Biochemist: The target is a C2 domain-containing protein from Oomycota.

Target sequence: MAKGKFLVRVVLFRCSDLLAADLDVVGGKSDPYVVFSIGSATKKSSVVTNSLNPQWAPPEKFEFEVADWESEFIVVHVYDYDRFSHDDLIGSAVIPLALYTGARHCELYSYPLVLPDDLSGPGAPRSDIFLQVTLTTKDGRAVEADY

Starting minibinder: NKKERKEAKKFLKKIFKEMVKEYFKFMKELKEKGLSKKEKKKELKKFRKALKKKKEKAQKFAKKHGKKEFAIGLAHIDNLFTLLMEMAEKEINQ

Computed backbone of the complex, before any changes:
Amino acid sequence: MAKGKFLVRVVLFRCSDLLAADLDVVGGKSDPYVVFSIGSATKKSSVVTNSLNPQWAPPEKFEFEVADWESEFIVVHVYDYDRFSHDDLIGSAVIPLALYTGARHCELYSYPLVLPDDLSGPGAPRSDIFLQVTLTTKDGRAVEADY
Amino acid sequence: NKKERKEAKKFLKKIFKEMVKEYFKFMKELKEKGLSKKEKKKELKKFRKALKKKKEKAQKFAKKHGKKEFAIGLAHIDNLFTLLMEMAEKEINQ
Repeated sequence: MAKGKFLVRVVLFRCSDLLAADLDVVGGKSDPYVVFSIGSATKKSSVVTNSLNPQWAPPEKFEFEVADWESEFIVVHVYDYDRFSHDDLIGSAVIPLALYTGARHCELYSYPLVLPDDLSGPGAPRSDIFLQVTLTTKDGRAVEADY
Repeated sequence: NKKERKEAKKFLKKIFKEMVKEYFKFMKELKEKGLSKKEKKKELKKFRKALKKKKEKAQKFAKKHGKKEFAIGLAHIDNLFTLLMEMAEKEINQ
């Protein structure tokens, strides 16, 4: 049996209520894409053009091998793609892998996004990202936490 | 600044682990005992208080160090709090 290795699958469905990078422009849109990182591994989604409520259809799957789940996180960055300059970060999340031990690995959840400093504050809208995450052993079994 | 980011990362990892541990303690109580609806709501209240203590610990850490750079980390802890409460409420209402 393989030791010290676990499998994480992230399935990206959609985001809701993203902010346009230029909040001063009413009706502004973004071209969002999502970057997932666990440790040093990084994977990117396709870009959904001209939407603040992007949907990936079909949902996009990202698989990671990890040596240890207990101290690892899924780092999520949502960017606005810009052909002519650097892409702007428009949301982020940090999700502990330990949440997916046991039988929780298949539920679609919404995860609130942290907005950049210049967008955060009282009255800021809540943006969300919708993911299914699984954490398994290499032979496909649920990872059991001993709390 | 690099040193401070590293220390914040370690602290946030610790708080994240503690919050997840509280969630599994709550889940263990729900699963291993044949609790009534009233008792499940009591356990949820205990769980919320335990998470609030962890969040306050993070807030005290940021205030003690007097730096805005911890604001992002606190936002992530707030989001984790929200996520864990949503997951716990779903379990109670099953």

Structural biologist: All structures and binding outcomes here are computed, not measured.

Biochemist: What do the binder mutations F16E and E91R do?

Structural biologist: Phe16, in helix 1, lies against target Phe73, Val94 and Pro96; Glu91, in helix 3, forms a salt bridge with target Arg104. Predicted binding is weaker. Glu16 keeps only Phe73, and Arg91 has no steady partner. A charge probably suits that hydrophobic patch poorly, though either mutation could be responsible.

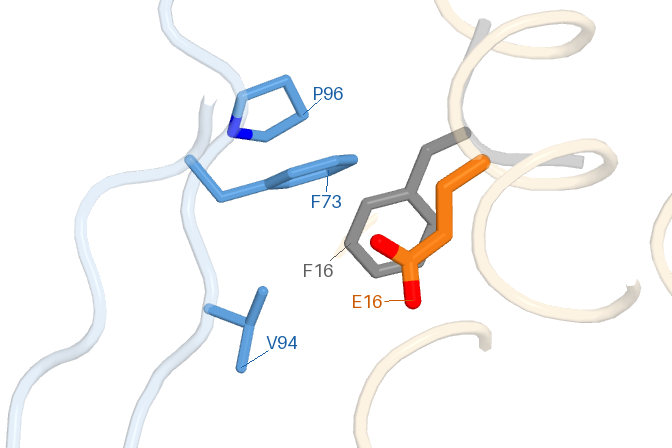
F16E beside target Phe73, Val94 and Pro96, with the old side chain gray, the new orange and target residues blue. Dashes in these pictures mark polar contacts in a single prediction; the text goes by what most predictions agree on, which may be fewer bonds.

Biochemist: And K21L with Y23L?

Structural biologist: In helix 1, Lys21 rests against target Tyr147 and Tyr23 hydrogen-bonds to target Arg104. Predicted affinity is about unchanged. Both contacts disappear, and Leu23 only grazes target Leu99, so neither seems essential here.

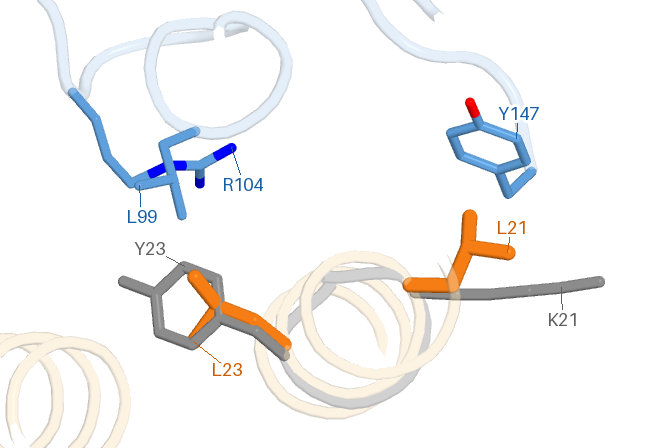
K21L and Y23L with target Leu99, Arg104 and Tyr147.

Biochemist: What about E86A?

Structural biologist: Glu86, in helix 3, pairs with target Arg126. The variant ranks level with the parent. Alanine makes no lasting contact, suggesting the salt bridge adds little, as is common where water competes for the charges.

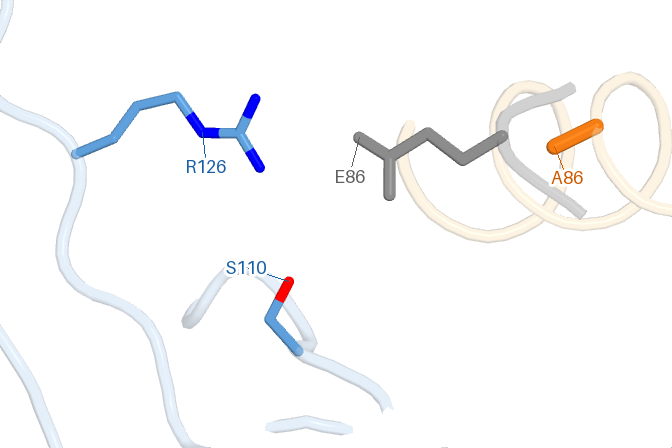
E86A with target Ser110 and Arg126.

Biochemist: How do K13E and E91A fare together?

Structural biologist: Lys13, in helix 1, leans on target Phe73, while Glu91 pairs with target Arg104. Predicted binding stays much the same, though both contacts vanish. That salt bridge looks dispensable, which points to Glu16 or the introduced arginine in the earlier decline.

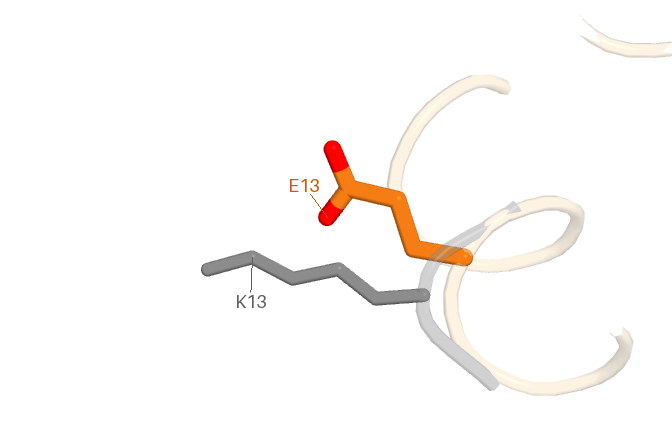
K13E, with the old binder overlaid on the new pose and no target residue near enough to draw.

Biochemist: What happens with H76V and L84I?

Structural biologist: Both sit in helix 3. His76 spans target strand residues Ser92, Ala93 and Val94, plus loop residue Val114; Leu84 brushes target Leu99. The pair is predicted to weaken binding. Val76 reaches only Val94, while Ile84 still brushes Leu99. Losing histidine's broad coverage is the likelier cause, though it is not isolated.

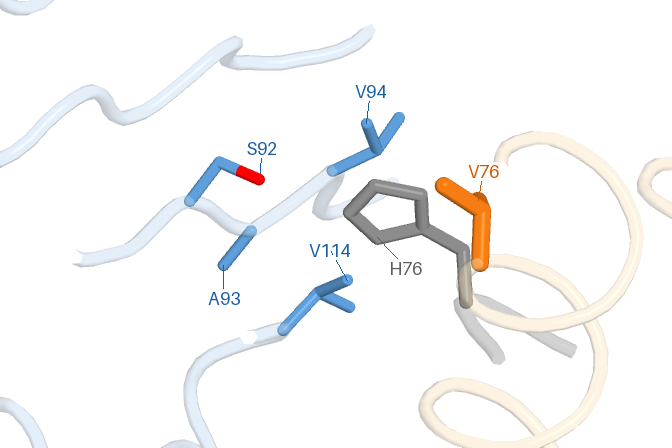
H76V with target Ser92, Ala93, Val94 and Val114.

Biochemist: And M87I?

Structural biologist: Met87, in helix 3, lies against target Arg104 and Tyr109. Predicted affinity hardly moves. Isoleucine keeps both neighbors, so another nonpolar side chain apparently serves. The starting design remains the parent.

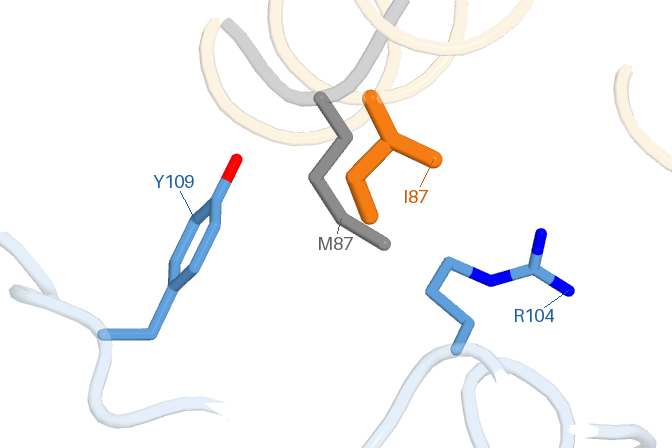
M87I with target Arg104 and Tyr109.

Biochemist: What does I72E do?

Structural biologist: Ile72, in helix 3, only skims target Val114 and Asp117. Predicted binding is stronger, and this becomes the parent. The glutamate has no steady target contact, but binder Asn79 gains target Val114 and binder Leu83 gains target Pro112. The helix may settle better, although no direct contact explains the gain.

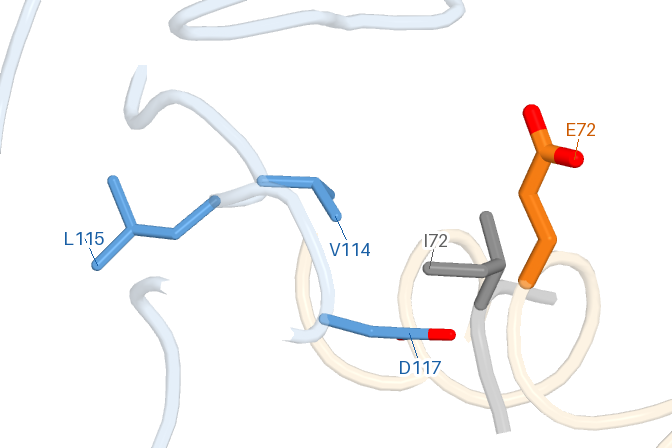
I72E with target Val114, Leu115 and Asp117.

Biochemist: What about V20W?

Structural biologist: Val20, in helix 1, sits against target Pro96 and Ala98. Predicted affinity decreases sharply. Tryptophan touches the same residues, but helix 3 loses contacts with target Val114, Pro112 and Arg126. The bulky ring probably props the binder away from the surface.

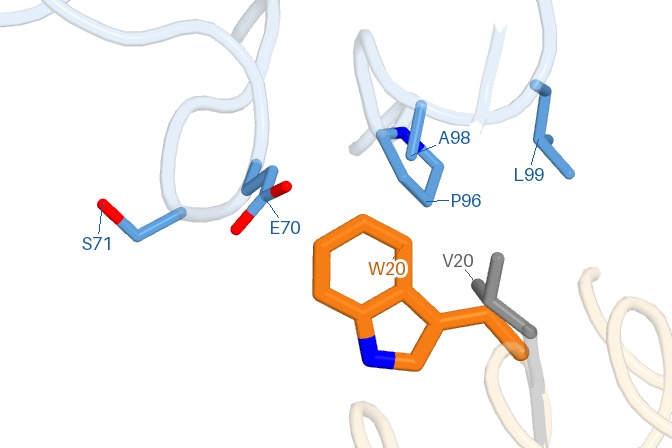
V20W with target Glu70, Ser71, Pro96, Ala98 and Leu99.

Biochemist: And K17L with L80I?

Structural biologist: Lys17, in helix 1, grazes target Ser71; Leu80, in helix 3, contacts target Pro96. This variant is expected to be a stronger binder, and both mutations carry forward. Leu17 meets target Glu70, and Ile80 covers target Val94 as well as Pro96, which binder Phe16 both relinquishes. Binder Asn79 gains a hydrogen bond to target Ser92. Nonpolar packing may improve, but neither mutation can be credited alone.

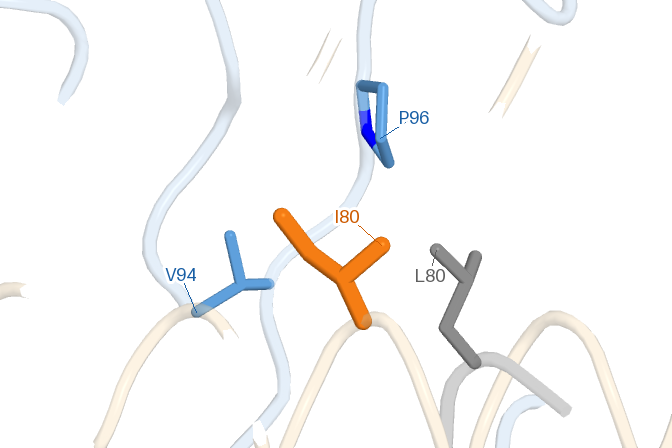
L80I with target Val94 and Pro96.

Biochemist: How does K13W fare?

Structural biologist: In this parent, Lys13 touches target Ser71 and Phe73 and forms a salt bridge with the target's Glu72. Predicted binding is far weaker. Trp13 lies against target Phe73 and Val94, the pose shifts, and helix 1 loses contacts with target Glu70, Ala98 and Tyr147. Since glutamate was tolerated earlier, bulk seems a likelier culprit than lost charge.

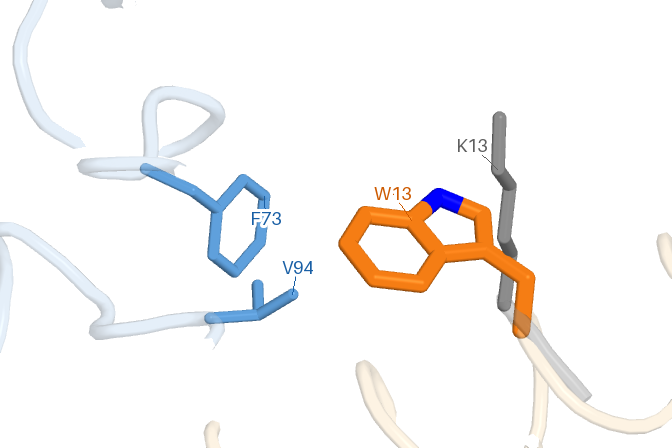
K13W with target Phe73 and Val94, the old binder overlaid on the new pose.

Biochemist: What does V20W do in this parent?

Structural biologist: Val20 now nestles among target Pro96, Ala98 and Leu99. The mutation is predicted to weaken binding greatly. Tryptophan keeps Pro96 and Leu99, but the binder shifts, and its Lys21 leaves target Tyr147. Both backgrounds suggest too little room for so large a ring.

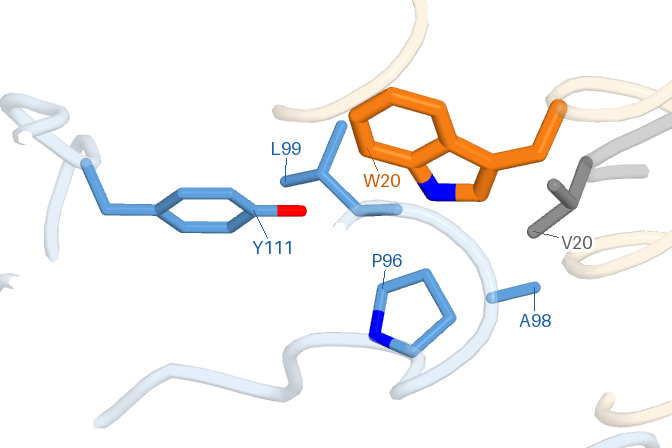
V20W with target Pro96, Ala98, Leu99 and Tyr111.

Biochemist: And F16L?

Structural biologist: Here Phe16 contacts just target Phe73. Predicted affinity is essentially the same. Leucine holds that contact despite a shifted pose. Alongside the glutamate variant, this suggests that nonpolar character matters more than aromaticity.

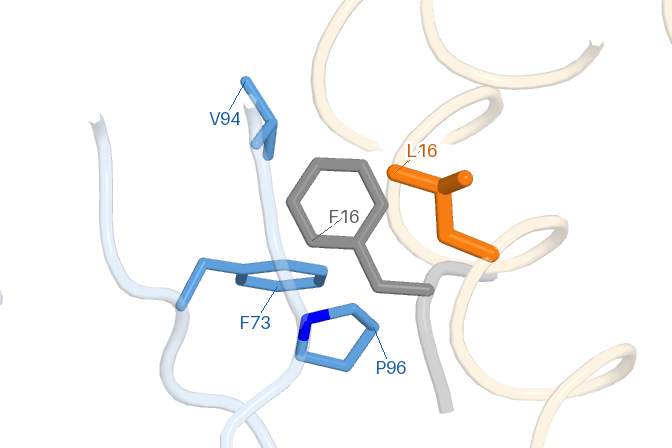
F16L with target Phe73, Val94 and Pro96.

Biochemist: What about T82V with L83Y?

Structural biologist: In helix 3, Thr82 touches target Pro112 and Val114, and Leu83 touches target Ile95 and Tyr111. The variant ranks alongside the parent. Val82 keeps Pro112; Tyr83 meets Tyr111 and Pro112 and hydrogen-bonds to the backbone of target Val94. Binder Asn79 loses its bond to target Ser92, so gains and losses may cancel.

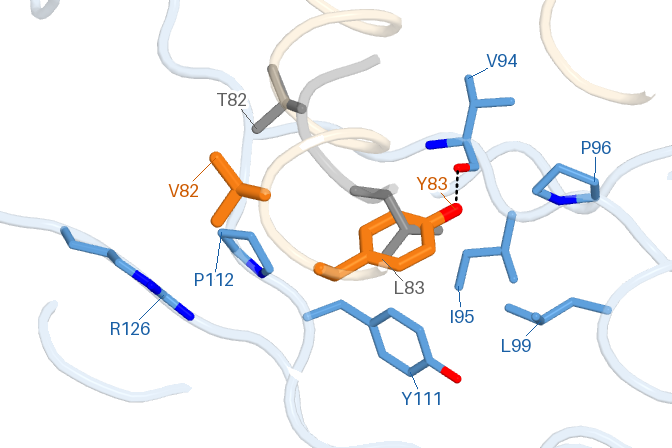
T82V and L83Y with target Val94, Ile95, Pro96, Leu99, Tyr111, Pro112 and Arg126.

Biochemist: And K21H?

Structural biologist: Lys21 lies along target Tyr147. Predicted affinity decreases. Histidine finds no steady partner, and binder Asn79 loses hydrogen bonds to target Ser92 and Ala93. Leucine also gave up Tyr147, in an earlier pairing, without a predicted cost, so that loss alone does not explain this.

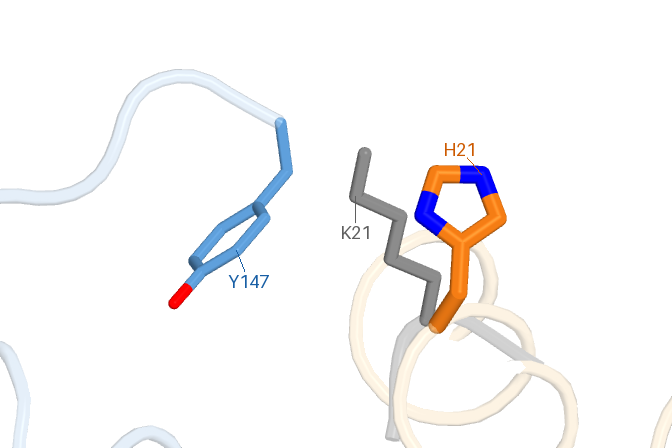
K21H with target Tyr147.

Biochemist: What happens with N79Q and I80V?

Structural biologist: Asn79 hydrogen-bonds to target Ser92 and the Ala93 backbone, and touches target Val94 and Val114. Ile80 covers target Val94 and Pro96. This variant is expected to be a weaker binder. Gln79 loses Ala93 but keeps the rest, and Val80 retains both neighbors. The longer amide may fit the strand poorly, or valine may fill too little space.

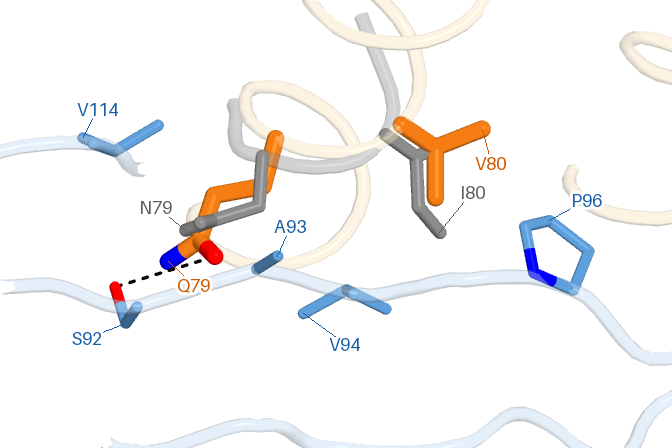
N79Q and I80V with target Ser92, Ala93, Val94, Pro96 and Val114.

Biochemist: And I80F?

Structural biologist: It replaces the same isoleucine over target Val94 and Pro96. Predicted affinity increases, making this the parent. Phe80 contacts only Pro96, but the pose shifts: binder Phe16 regains Pro96, Val20 reaches target Tyr147, and Ala75 regains target Val114. Aromatic rings often stack well on proline, which may help seat both helices.

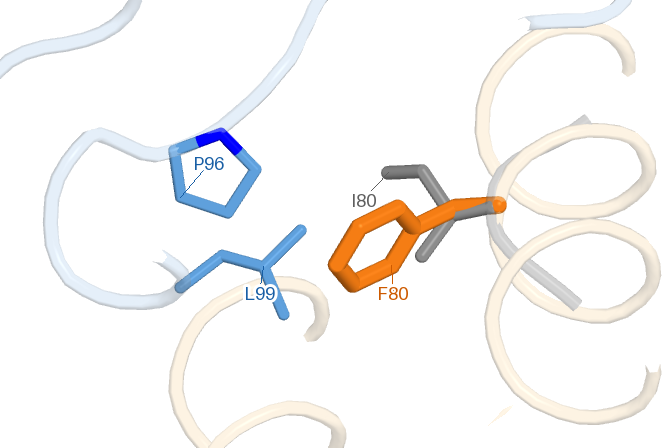
I80F with target Pro96 and Leu99, the old binder overlaid on the new pose.

Biochemist: What about F24K with K52E?

Structural biologist: Phe24, in helix 1, rests against target Leu99 and Tyr147; Lys52, in helix 2, has no steady target contact. Predicted binding is little changed, so the parent stays. Lys24 keeps both neighbors and hydrogen-bonds to the target's Leu99 backbone and Thr101, perhaps compensating for the lost ring. Glu52 also stays clear of the target.

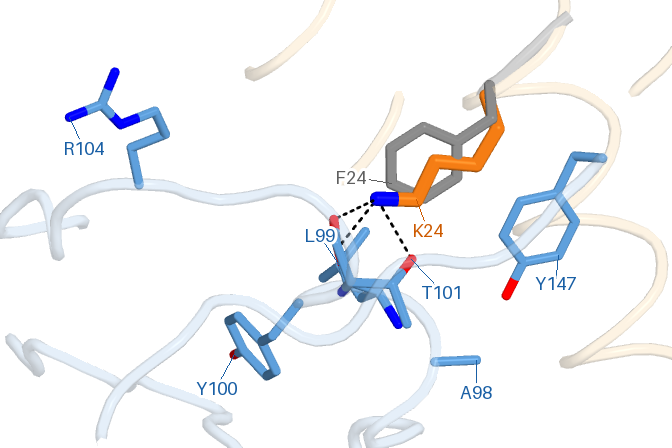
F24K with target Ala98, Leu99, Tyr100, Thr101, Arg104 and Tyr147.

Biochemist: Which design comes out best?

Structural biologist: The one carrying K17L, I72E and L80F, the last reached through isoleucine. Its predicted binding is far stronger than the starting design's, and its modelled interface is confident.

Final sequence: NKKERKEAKKFLKKIFLEMVKEYFKFMKELKEKGLSKKEKKKELKKFRKALKKKKEKAQKFAKKHGKKEFAEGLAHIDNFFTLLMEMAEKEINQ

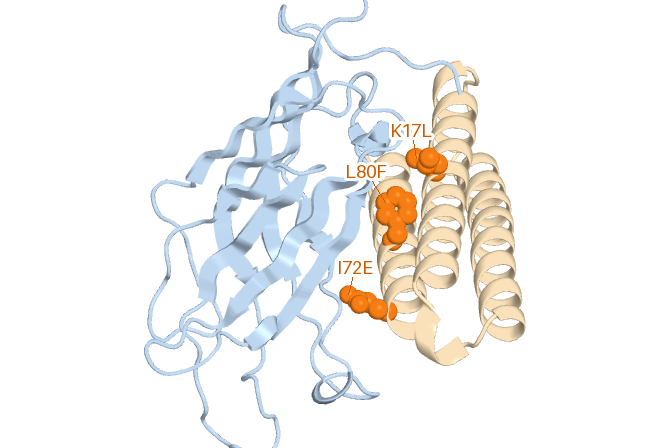
The final complex, with the target pale blue, the binder pale orange and side chains differing from the start as orange spheres.

Biochemist: So what does this target want from a binder?

Structural biologist: The predictions favor nonpolar coverage of target Phe73, Pro96, Ala98 and Leu99 by helices 1 and 3. On the binder, that means phenylalanine or leucine at 16, a compact valine at 20 and phenylalanine at 80. They also favor keeping His76 across the target's Ser92 to Val94 strand, and Asn79, which in the final model hydrogen-bonds to the backbone of target Pro112 and Leu113. Lysine is preferred to histidine at binder position 21, and glutamate to isoleucine at 72, for unclear reasons; Leu17 has support only as part of a pair.

Binder positions 24, 83 and 87 appear to accept other side chains that preserve packing, and the salt bridges from 86 and 91 look optional. The predictions argue most strongly against tryptophan at 13 or 20. More tentatively, since these mutations came in pairs, they disfavor a charge at 16, valine at 76 or 80, and glutamine at 79.